# Binding the TcmP Partner Protein: A Worked Example in Minibinder Design

The target is the three-Cys-motif partner protein TcmP from Burkholderiaceae, and the binder is a minibinder of 78 residues. All structures and outcomes described here are computed predictions; none was measured in an experiment.

Target sequence: MASTTKIVYDPADGLPVMEVGRWVTEEKHRIIKRYIDASWATRRKYKFQRTYVDLFAGTGRVKIKHTPVFADGGPLAAWNMAQQRPGTFSDFFIADAEPKFLEACDARLRKLGVPVHSKVGRADHTY

Starting binder sequence: MKIVIINADFDPTNDKKFKKREKEAKKIFEELIKENPEFEKAKEAFFKRFREIRKNKKEAKKSLGYSNISFILSIIFN

In silico complex, binder last:
């Protein structure tokens, strides 16, 4: 790591957040929500596995840079959008290279009752 | 039958960040496929799209007006 990064926490749940630019909540999440909403009929039609995969899930909640505003990250935004239609996702698979971020996202999704599987992109941590 | 929607953030206009994201995605797919071999088709579709966006990086930035691009794949497979 080339610089020291202070971990920011969401006061609502005490878990880490990523600081992001406002396009994340204004445009990225709008794009994600649009795709998820457009696919609802297909998800309703198929009875089996309907999986949402986020390869760079992050923390699940974000802070907008230069503001006091906290908002849902991609996975939470995706779940909340899918819940507005029949045929929500049957499970989530989330991944991230940073274990602490992924752990926070996993915890947030589990609190919402989401059937989540997480995979950290590390090779050999031993417990 | 499975429906797989894949979200991934990456910046196709910044070579350093793009290469970093590519490495991360490759590593994640290696782990996914170990446990779920059915994701092999998803990996193929993902990197095909990933390379397409990289190839058209100037047009993608102009079209979307952002340095980051999320993309979503909907893959239906057995």
């Amino acid at each position: 790591m080339a610089s020291t990064t202070k971990i920011v926490y969401d006061p609502a749940d005490g878990l880490p957040v990523m600081e992001v630019g406002r396009w994340v909540t204004e445009e990225k999440h709008r794009i994600i929500k649009r795709y998820i909403d457009a696919s609802w009929a297909t998800r309703r039609k198929y009875k089996f596995q309907r999986t949402y995969v986020d390869l760079f899930a992050g923390t699940g909640r974000v802070k907008i840079k230069h503001t006091p505003v906290f908002a849902d990250g991609g996975p939470l935004a995706a779940w909340n959008m899918a819940q507005q239609r029949p045929g929500t996702f049957s499970d989530f698979f989330i991944a991230d290279a940073e274990p602490k971020f992924l752990e926070a996202c996993d915890a947030r999704l589990r609190k919402l009752g989401v059937p989540v599987h997480s995979k950290v992109g590390r090779a050999d941590h031993t417990y | 039958m499975k429906i797989v929607i894949i979200n991934a953030d990456f910046d196709p206009t910044n070579d350093k960040k793009f290469k970093k994201r590519e490495k991360e995605a490759k590593k994640i797919f290696e782990e996914l496929i170990k446990e779920n071999p059915e994701f092999e088709k998803a990996k193929e579709a993902f990197f095909k799209r990933f390379r397409e966006i990289r190839k058209n990086k100037k047009e993608a930035k102009k079209s979307l007006g952002y340095s980051n691009i999320s993309f979503i794949l909907s893959i239906i497979f057995n």

## 1. R21Y/Y66F

The first design carried two mutations in the binder. Arg21, on the first helix, lay against the target's Phe56, while Tyr66, in a loop, had no lasting contact with the target. The grip of the R21Y/Y66F variant on the target was predicted to loosen, and the starting design remained the baseline. No reliable placement was predicted for the variant, so its contacts cannot explain the result. One possible factor is the loss of Arg21's positive charge, though the two mutations were not separated.

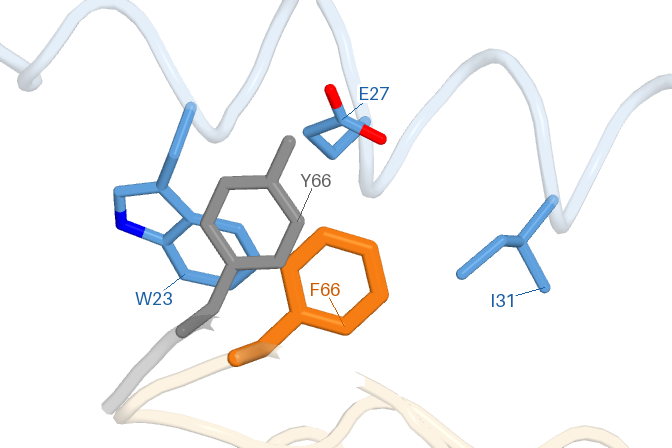
The Y66F mutation near the target's Trp23, Glu27 and Ile31, with the old side chain in gray, the new one in orange and target residues in blue. Dashes in these pictures mark polar contacts in a single prediction; the discussion ignores those that don't recur across predictions.

## 2. M1G

Met1 sat in the loop at the start of the binder, with its side chain against the target's Tyr46. The mutation to glycine removed that side chain. What was modeled in this case was M1G alone, and it appeared to enhance predicted binding by a large margin, so it became the new baseline. Gly1 kept only marginal contact with Tyr46 and Gln49. Elsewhere, the binder's Ile5 gained contact with the target's Ile36 and Arg43, while Ile3 lost Thr42. Glycine's small size may have eased crowding at this edge, but the contacts do not account for so large a gain.

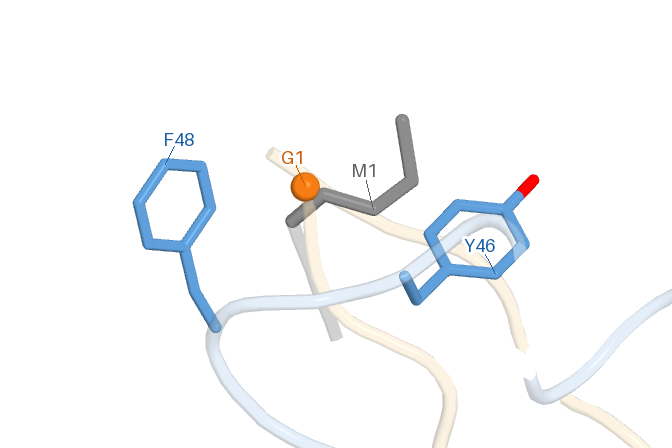
The M1G mutation beside the target's Tyr46 and Phe48.

## 3. V4N/Y66N/N68E/I72L

Four mutations were combined on the M1G baseline. Val4, on the first strand, made slight contact with the target's Thr51 and Val53. Tyr66 and Asn68, both in a loop, lightly touched Trp23 and Lys28 respectively. Ile72, on the second strand, lay against Tyr35 and Ile36. This binder was predicted to underperform the baseline by a wide margin, and the baseline stood. No dependable pose emerged. V4N put a polar side chain where a nonpolar one had been, which may have contributed, but the four effects cannot be told apart.

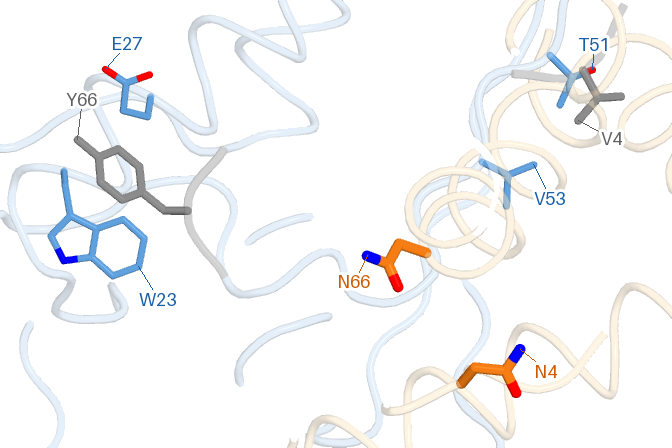
The Y66N and V4N mutations, laid onto the earlier design's pose, near the target's Trp23, Glu27, Thr51 and Val53.

## 4. G1M/I3D/F39K/S74N

This design restored methionine at position 1 and added three mutations. Ile3, on the first strand, lay against the target's Tyr46 and Arg50 and shared backbone hydrogen bonds with Gln49 and Thr51. Phe39, on the second helix, rested on Val53 and Phe93. Ser74, on the second strand, hydrogen-bonded to Tyr35 through both its backbone and its side chain. Together, the mutations were predicted to render the binder far less potent than the baseline, which was kept. The model again offered no trustworthy interface. I3D and F39K both placed charge where nonpolar side chains had made contact, a plausible but unisolated cause.

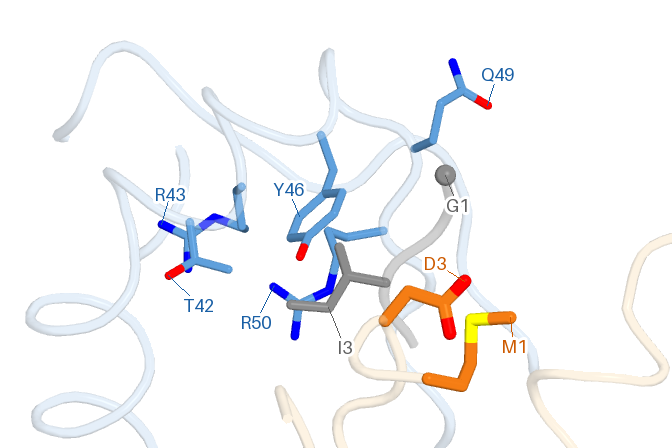
The I3D and G1M mutations near the target's Thr42, Arg43, Tyr46, Gln49 and Arg50.

## 5. R21N

Here Arg21 was changed alone. In the baseline it lay against the target's Phe56. The grip of the R21N variant was predicted to loosen, and the mutation was not carried forward. Asn21 still touched Phe56, so contact alone does not explain the loss. Asparagine is shorter than arginine and uncharged, and either difference may have mattered.

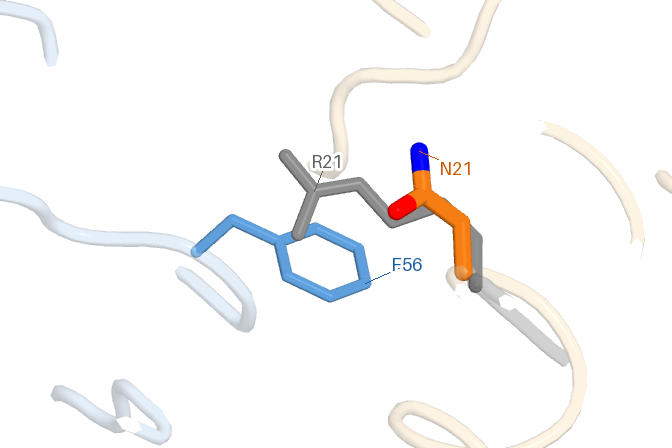
The R21N mutation beside the target's Phe56.

## 6. R21V/L73F

Arg21, again in contact with the target's Phe56, was replaced by valine, and Leu73, on the second strand, by phenylalanine. Leu73 made only slight contact with Tyr35. What was modeled in this case appeared to impair predicted binding, and the baseline was unchanged. Val21 stayed on Phe56 and Phe73 made no more of Tyr35 than leucine had. Other contacts disappeared, including those of the binder's Phe29 with Leu55 and Asn36 with Phe93. The loss of charge and length at position 21 is again a possible reason, though L73F may have contributed.

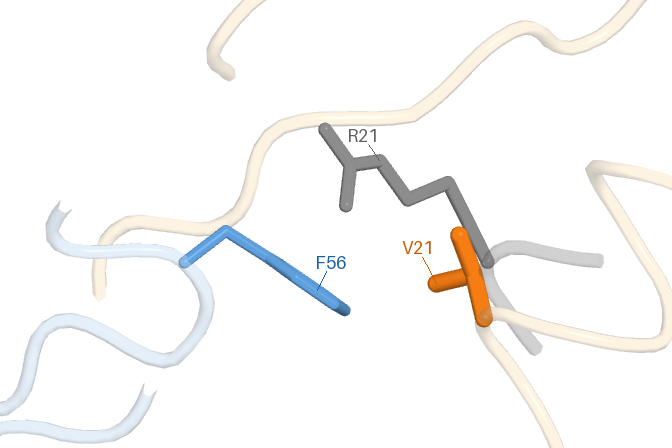
The R21V mutation beside the target's Phe56.

## 7. F39L/F77N

Phe39, on the second helix, packed against the target's Val53 and Phe93. Phe77, in a loop near the end of the binder, had no lasting contact with the target. This binder, carrying both mutations, was predicted to outperform the baseline and replaced it. Leu39 kept Phe93 but gave up Val53, and Asn77 still touched nothing. Ile3 gained Thr42, while Asn7 lost Ile32 and Ile72 lost Ile36. Leucine is smaller than phenylalanine yet still nonpolar, which may suit this site, but the contacts do not clearly explain the gain or divide it between the mutations.

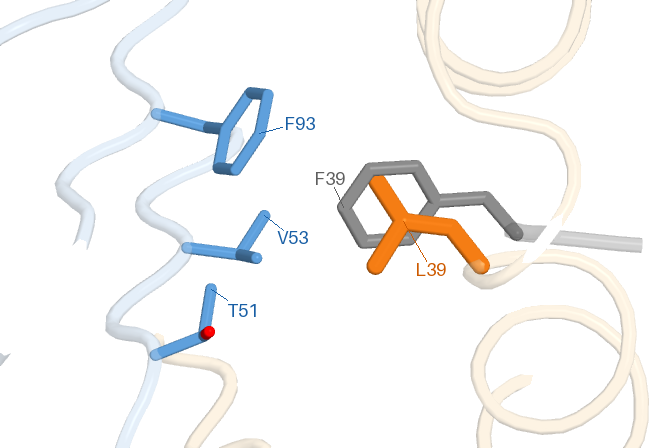
The F39L mutation near the target's Thr51, Val53 and Phe93.

## 8. I6W/I72M

Ile6, on the first strand, lay against the target's Val53 and Leu55. Ile72, on the second strand, touched Ile32 and Tyr35. The pair of mutations was predicted to render the binder far less potent than the baseline, which was retained. No reliable pose was available for comparison. Tryptophan is much larger than isoleucine and may have been hard to accommodate, but this design did not test the mutations separately.

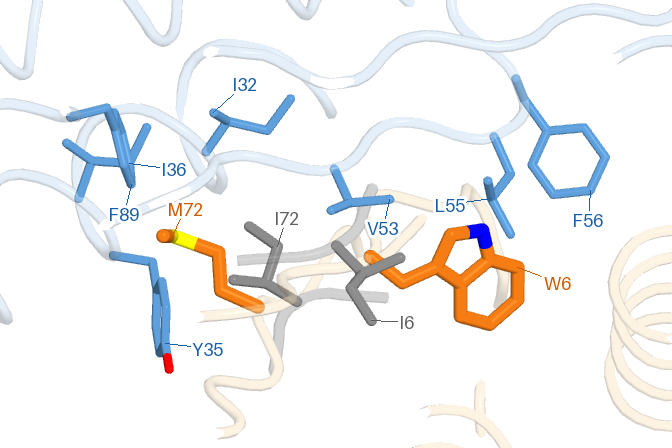
The I72M and I6W mutations near target residues including Ile32, Tyr35, Ile36, Val53, Leu55 and Phe56.

## 9. L64K

Leu64, on the second helix, made only slight contact with the target's Ile31. The grip of the L64K variant was predicted neither to tighten nor to loosen appreciably, and the baseline was kept. Lys64 had no lasting contact with the target, and Ile3 lost Thr42. So little contact was made at position 64 to begin with that the exchange probably cost little.

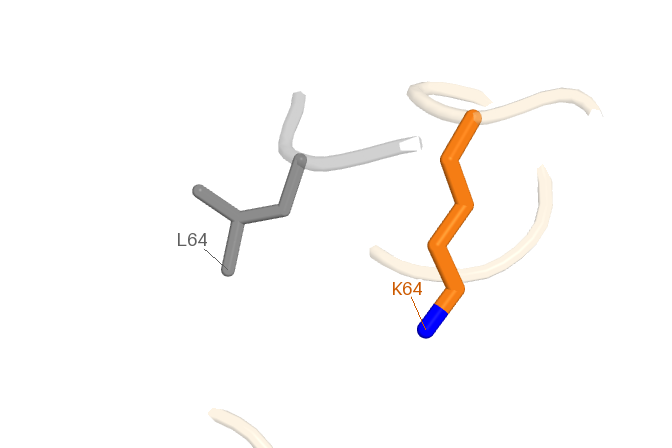
The L64K mutation, with the old binder laid onto the new pose and no target residue close enough to be drawn.

## 10. K2L/R21W

Lys2, in the opening loop, packed against the target's Thr51, and Arg21 against Phe56. What was modeled in this case was the replacement of both, and it appeared to impair predicted binding severely. The baseline was unchanged. The variant's interface could not be placed with confidence. Both mutations removed a positive charge, which may be part of the reason, but their shares are unknown.

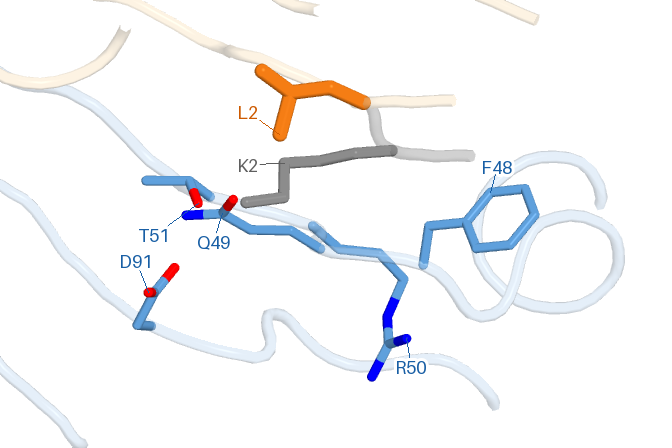
The K2L mutation near the target's Phe48, Gln49, Arg50, Thr51 and Asp91.

## 11. K27R

Lys27, on the first helix, packed against the target's Asp124. This binder, carrying arginine there instead, was predicted to match the baseline closely, and the mutation was not adopted. Arg27 hydrogen-bonded to the backbone of Gly121 and Arg122 and packed on Ala123 and Thr126, while Ile28 lost Phe56. The positive charge was preserved, which may be why the exchange was tolerated.

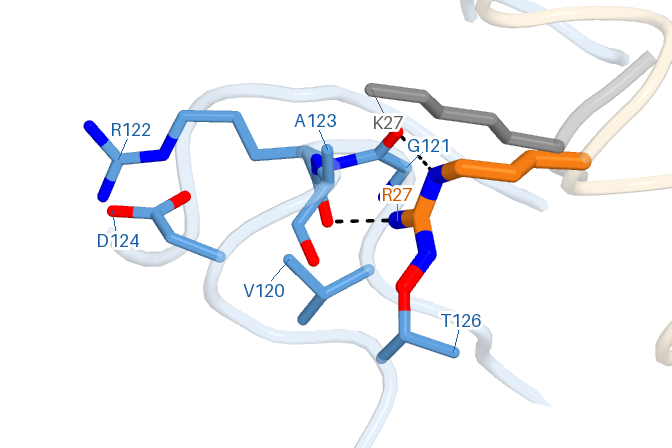
The K27R mutation near the target's Val120, Gly121, Arg122, Ala123, Asp124 and Thr126.

## 12. I5F

Ile5, on the first strand, packed against the target's Tyr52 and Phe89 and shared backbone hydrogen bonds with Thr51 and Val53. The mutation to phenylalanine was predicted to leave the binder about as potent as the baseline, which stayed in place. Phe5 kept all these contacts and added Tyr35, Ser39 and Arg43. Ile3, however, lost Thr42 and Arg43. The larger side chain's gains may have been offset by such losses.

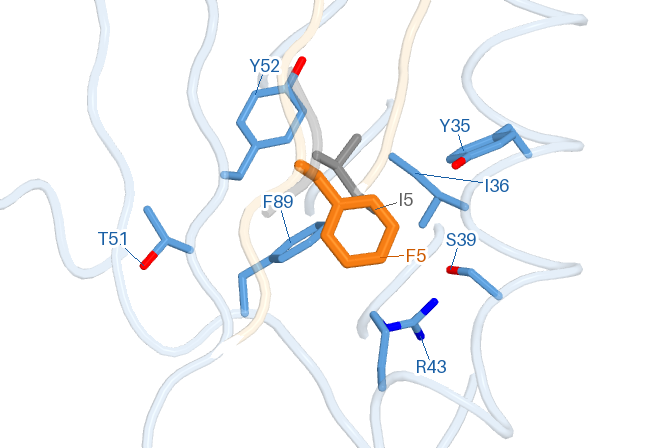
The I5F mutation near the target's Tyr35, Ile36, Ser39, Arg43, Thr51, Tyr52 and Phe89.

## 13. G1N/L32V/E35D/N77L

Gly1 lightly touched the target's Phe48 and Gln49. On the first helix, Leu32 packed on Phe93 and Lys119, and Glu35 made slight contact with Lys119. Asn77 touched nothing steadily. The grip of this fourfold variant was predicted to loosen greatly, and the baseline stood. Val32 kept Phe93 but lost Lys119, and the other three positions contacted the target much as before. Valine and aspartate are shorter than the residues they replaced, which may have weakened the helix's hold, but the contacts do not explain so large a drop.

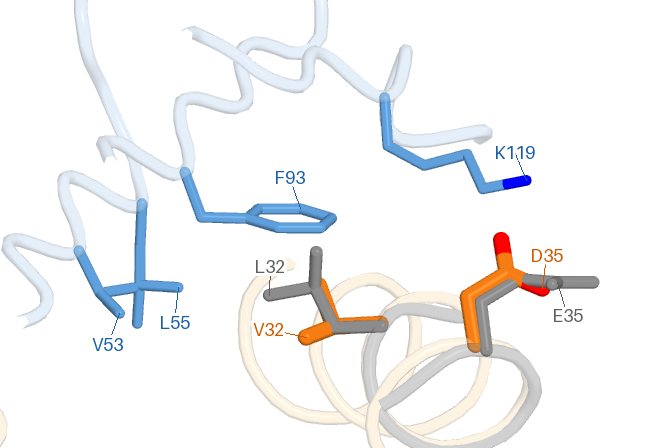
The L32V and E35D mutations near the target's Val53, Leu55, Phe93 and Lys119.

## 14. E24D/L32F/N36R/I72M

In the baseline, Glu24 on the first helix lay against the target's Phe56, and Leu32 against Phe93 and Lys119. Asn36, in the loop after that helix, touched Phe93, and Ile72 touched Ile32 and Tyr35. What was modeled in this case was all four mutations together, and they appeared to enhance predicted binding, giving a new baseline. Asp24 hydrogen-bonded to the backbone of Ala123. Phe32 reached Val53, Phe93, Ile94, Ala95 and Lys119. Arg36 formed a salt bridge with Asp91 and a hydrogen bond with Gln49, and Met72 added Ile36. The larger nonpolar surface of Phe32 and the opposite charges of Arg36 and Asp91 are likely contributors, though neither was isolated.

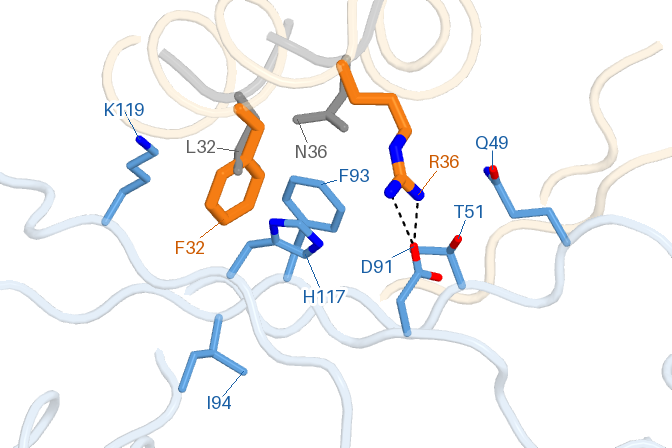
The L32F and N36R mutations near the target's Gln49, Thr51, Asp91, Phe93, Ile94, His117 and Lys119.

## 15. E31D/R36A

Glu31, on the first helix, packed against the target's Lys119. Arg36 held the salt bridge with Asp91, along with its contacts to Gln49 and Phe93. This binder, with both residues shortened, was predicted to match the baseline, which was retained. Asp31 stayed on Lys119, but Ala36 kept only Phe93. Losing the salt bridge brought no clear predicted penalty, so it may have contributed little overall.

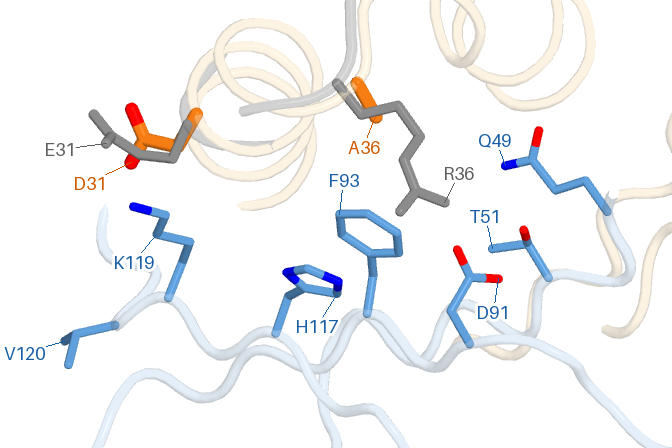
The R36A and E31D mutations near the target's Gln49, Asp91, Phe93, His117, Lys119 and Val120.

## 16. Y66R

Tyr66, in its loop, had no steady contact with the target. Its mutation to arginine was predicted to render the binder about equally potent to the baseline, and it was not carried forward. Arg66 packed on the target's Trp23 and formed a salt bridge with Glu27, a natural pairing of opposite charges. Elsewhere, Glu38 lost a hydrogen bond to Gln49, which may have offset the gain.

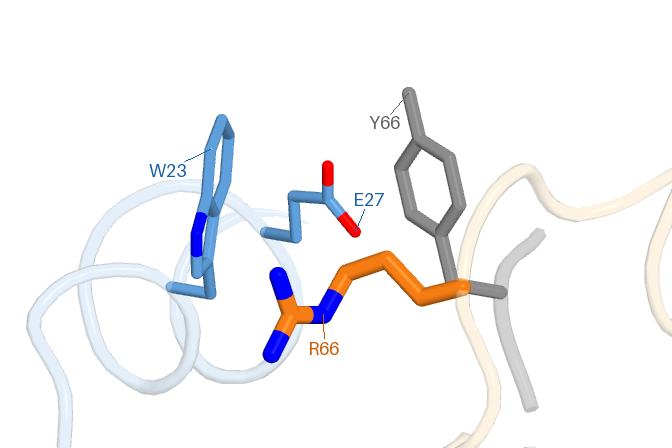
The Y66R mutation near the target's Trp23 and Glu27.

## 17. R21K

Arg21, still in contact with the target's Phe56, was changed to lysine. The grip of the R21K variant was predicted to remain essentially unchanged, and the baseline was kept. Lys21 also rested on Phe56. Lysine shares arginine's positive charge and much of its length, which probably explains why it served equally well.

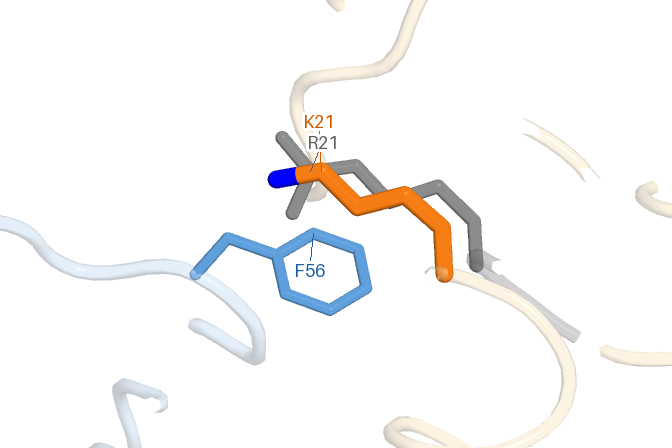
The R21K mutation beside the target's Phe56.

## 18. N7H/Y66R

Asn7, on the first strand, packed on the target's Tyr52 and Asp54, hydrogen-bonded to both, and shared backbone hydrogen bonds with Val53 and Leu55. Tyr66 again lacked steady contact. What was modeled in this case was N7H together with Y66R, and the pair appeared to enhance predicted binding, becoming the new baseline. His7 kept the backbone pairing and the bond to Asp54, lost the one to Tyr52, and added packing on Ile32. Arg66 only lightly touched Glu27. Because Y66R alone had made no clear difference, N7H is the likelier source of the gain, perhaps through its larger aromatic ring.

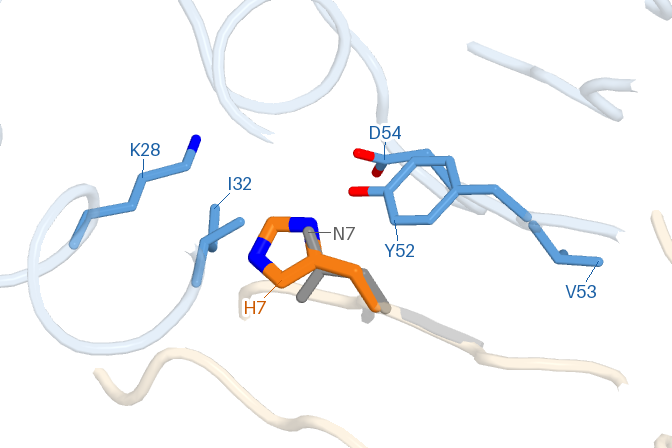
The N7H mutation near the target's Lys28, Ile32, Tyr52, Val53 and Asp54.

## 19. V4I

Val4, on the first strand, made slight contact with the target's Thr51 and Val53. This binder, carrying isoleucine instead, was predicted to match the baseline, which was not replaced. Ile4 made the same slight contacts. The two side chains are both nonpolar and similar in size, so a small effect is unsurprising.

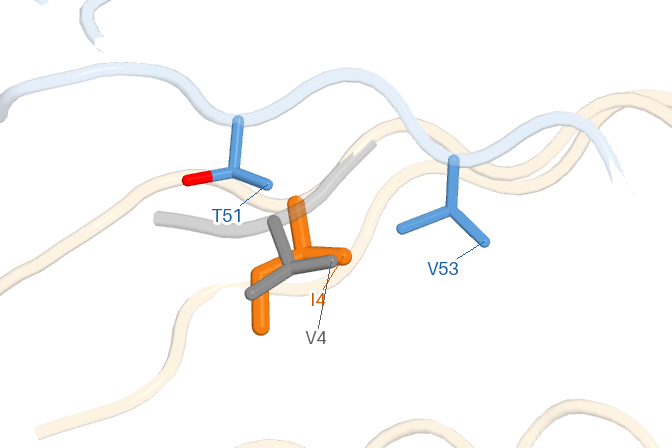
The V4I mutation near the target's Thr51 and Val53.

## The Final Design

The best design overall was the N7H/Y66R variant, which also carried the mutations adopted earlier. It was predicted to bind far better than the starting design.

Final binder sequence: GKIVIIHADFDPTNDKKFKKREKDAKKIFEEFIKERPELEKAKEAFFKRFREIRKNKKEAKKSLGRSNISFMLSIINN

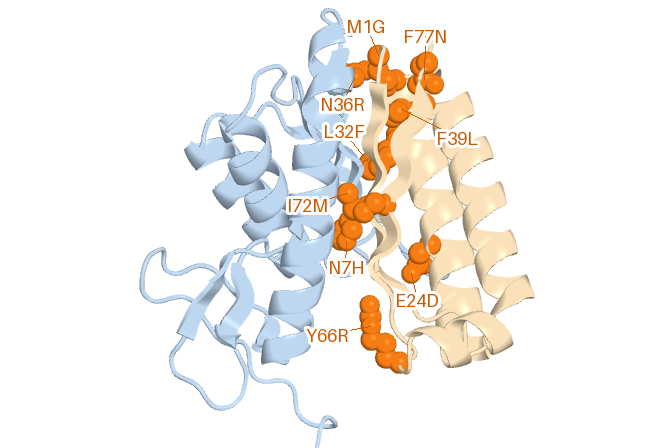
The whole final complex, with the target in pale blue, the binder in pale orange and the side chains that differ from the start as orange spheres.

## What This Target Wants from a Binder

The predictions favor a binder whose first strand pairs, backbone to backbone, with the target's strand from Gln49 to Leu55. Along that strand, positions 3, 5 and 6 carry nonpolar side chains. Phenylalanine was tolerated at 5, and isoleucine at 4. Aspartate at 3 and tryptophan at 6 appeared only in combinations that fared far worse. Tryptophan is the likelier culprit in its pair, since I72M later formed part of an improved design. Histidine seems to suit position 7, beside Ile32, Tyr52 and Asp54. Position 1 favors glycine, the clearest single improvement.

On the first helix, position 21 wants a long, positively charged side chain near Phe56: lysine equaled arginine, asparagine alone was worse, and valine, tyrosine and tryptophan all occurred in weaker designs. Position 27 accepted either lysine or arginine. Position 32 appears to favor a large nonpolar side chain against Phe93, and glutamate at 35 can pair with Lys119, although neither was tested alone. Leucine at 39 also suits Phe93, whereas lysine there belonged to a failed combination.

Not every visible contact mattered. The salt bridge from position 36 to Asp91 could be lost without clear cost, and positions 64 and 66 tolerated change. The predictions therefore advise against bulk at position 1, charge within the nonpolar patches and loss of positive charge at position 21, and against judging a mutation by its contacts alone.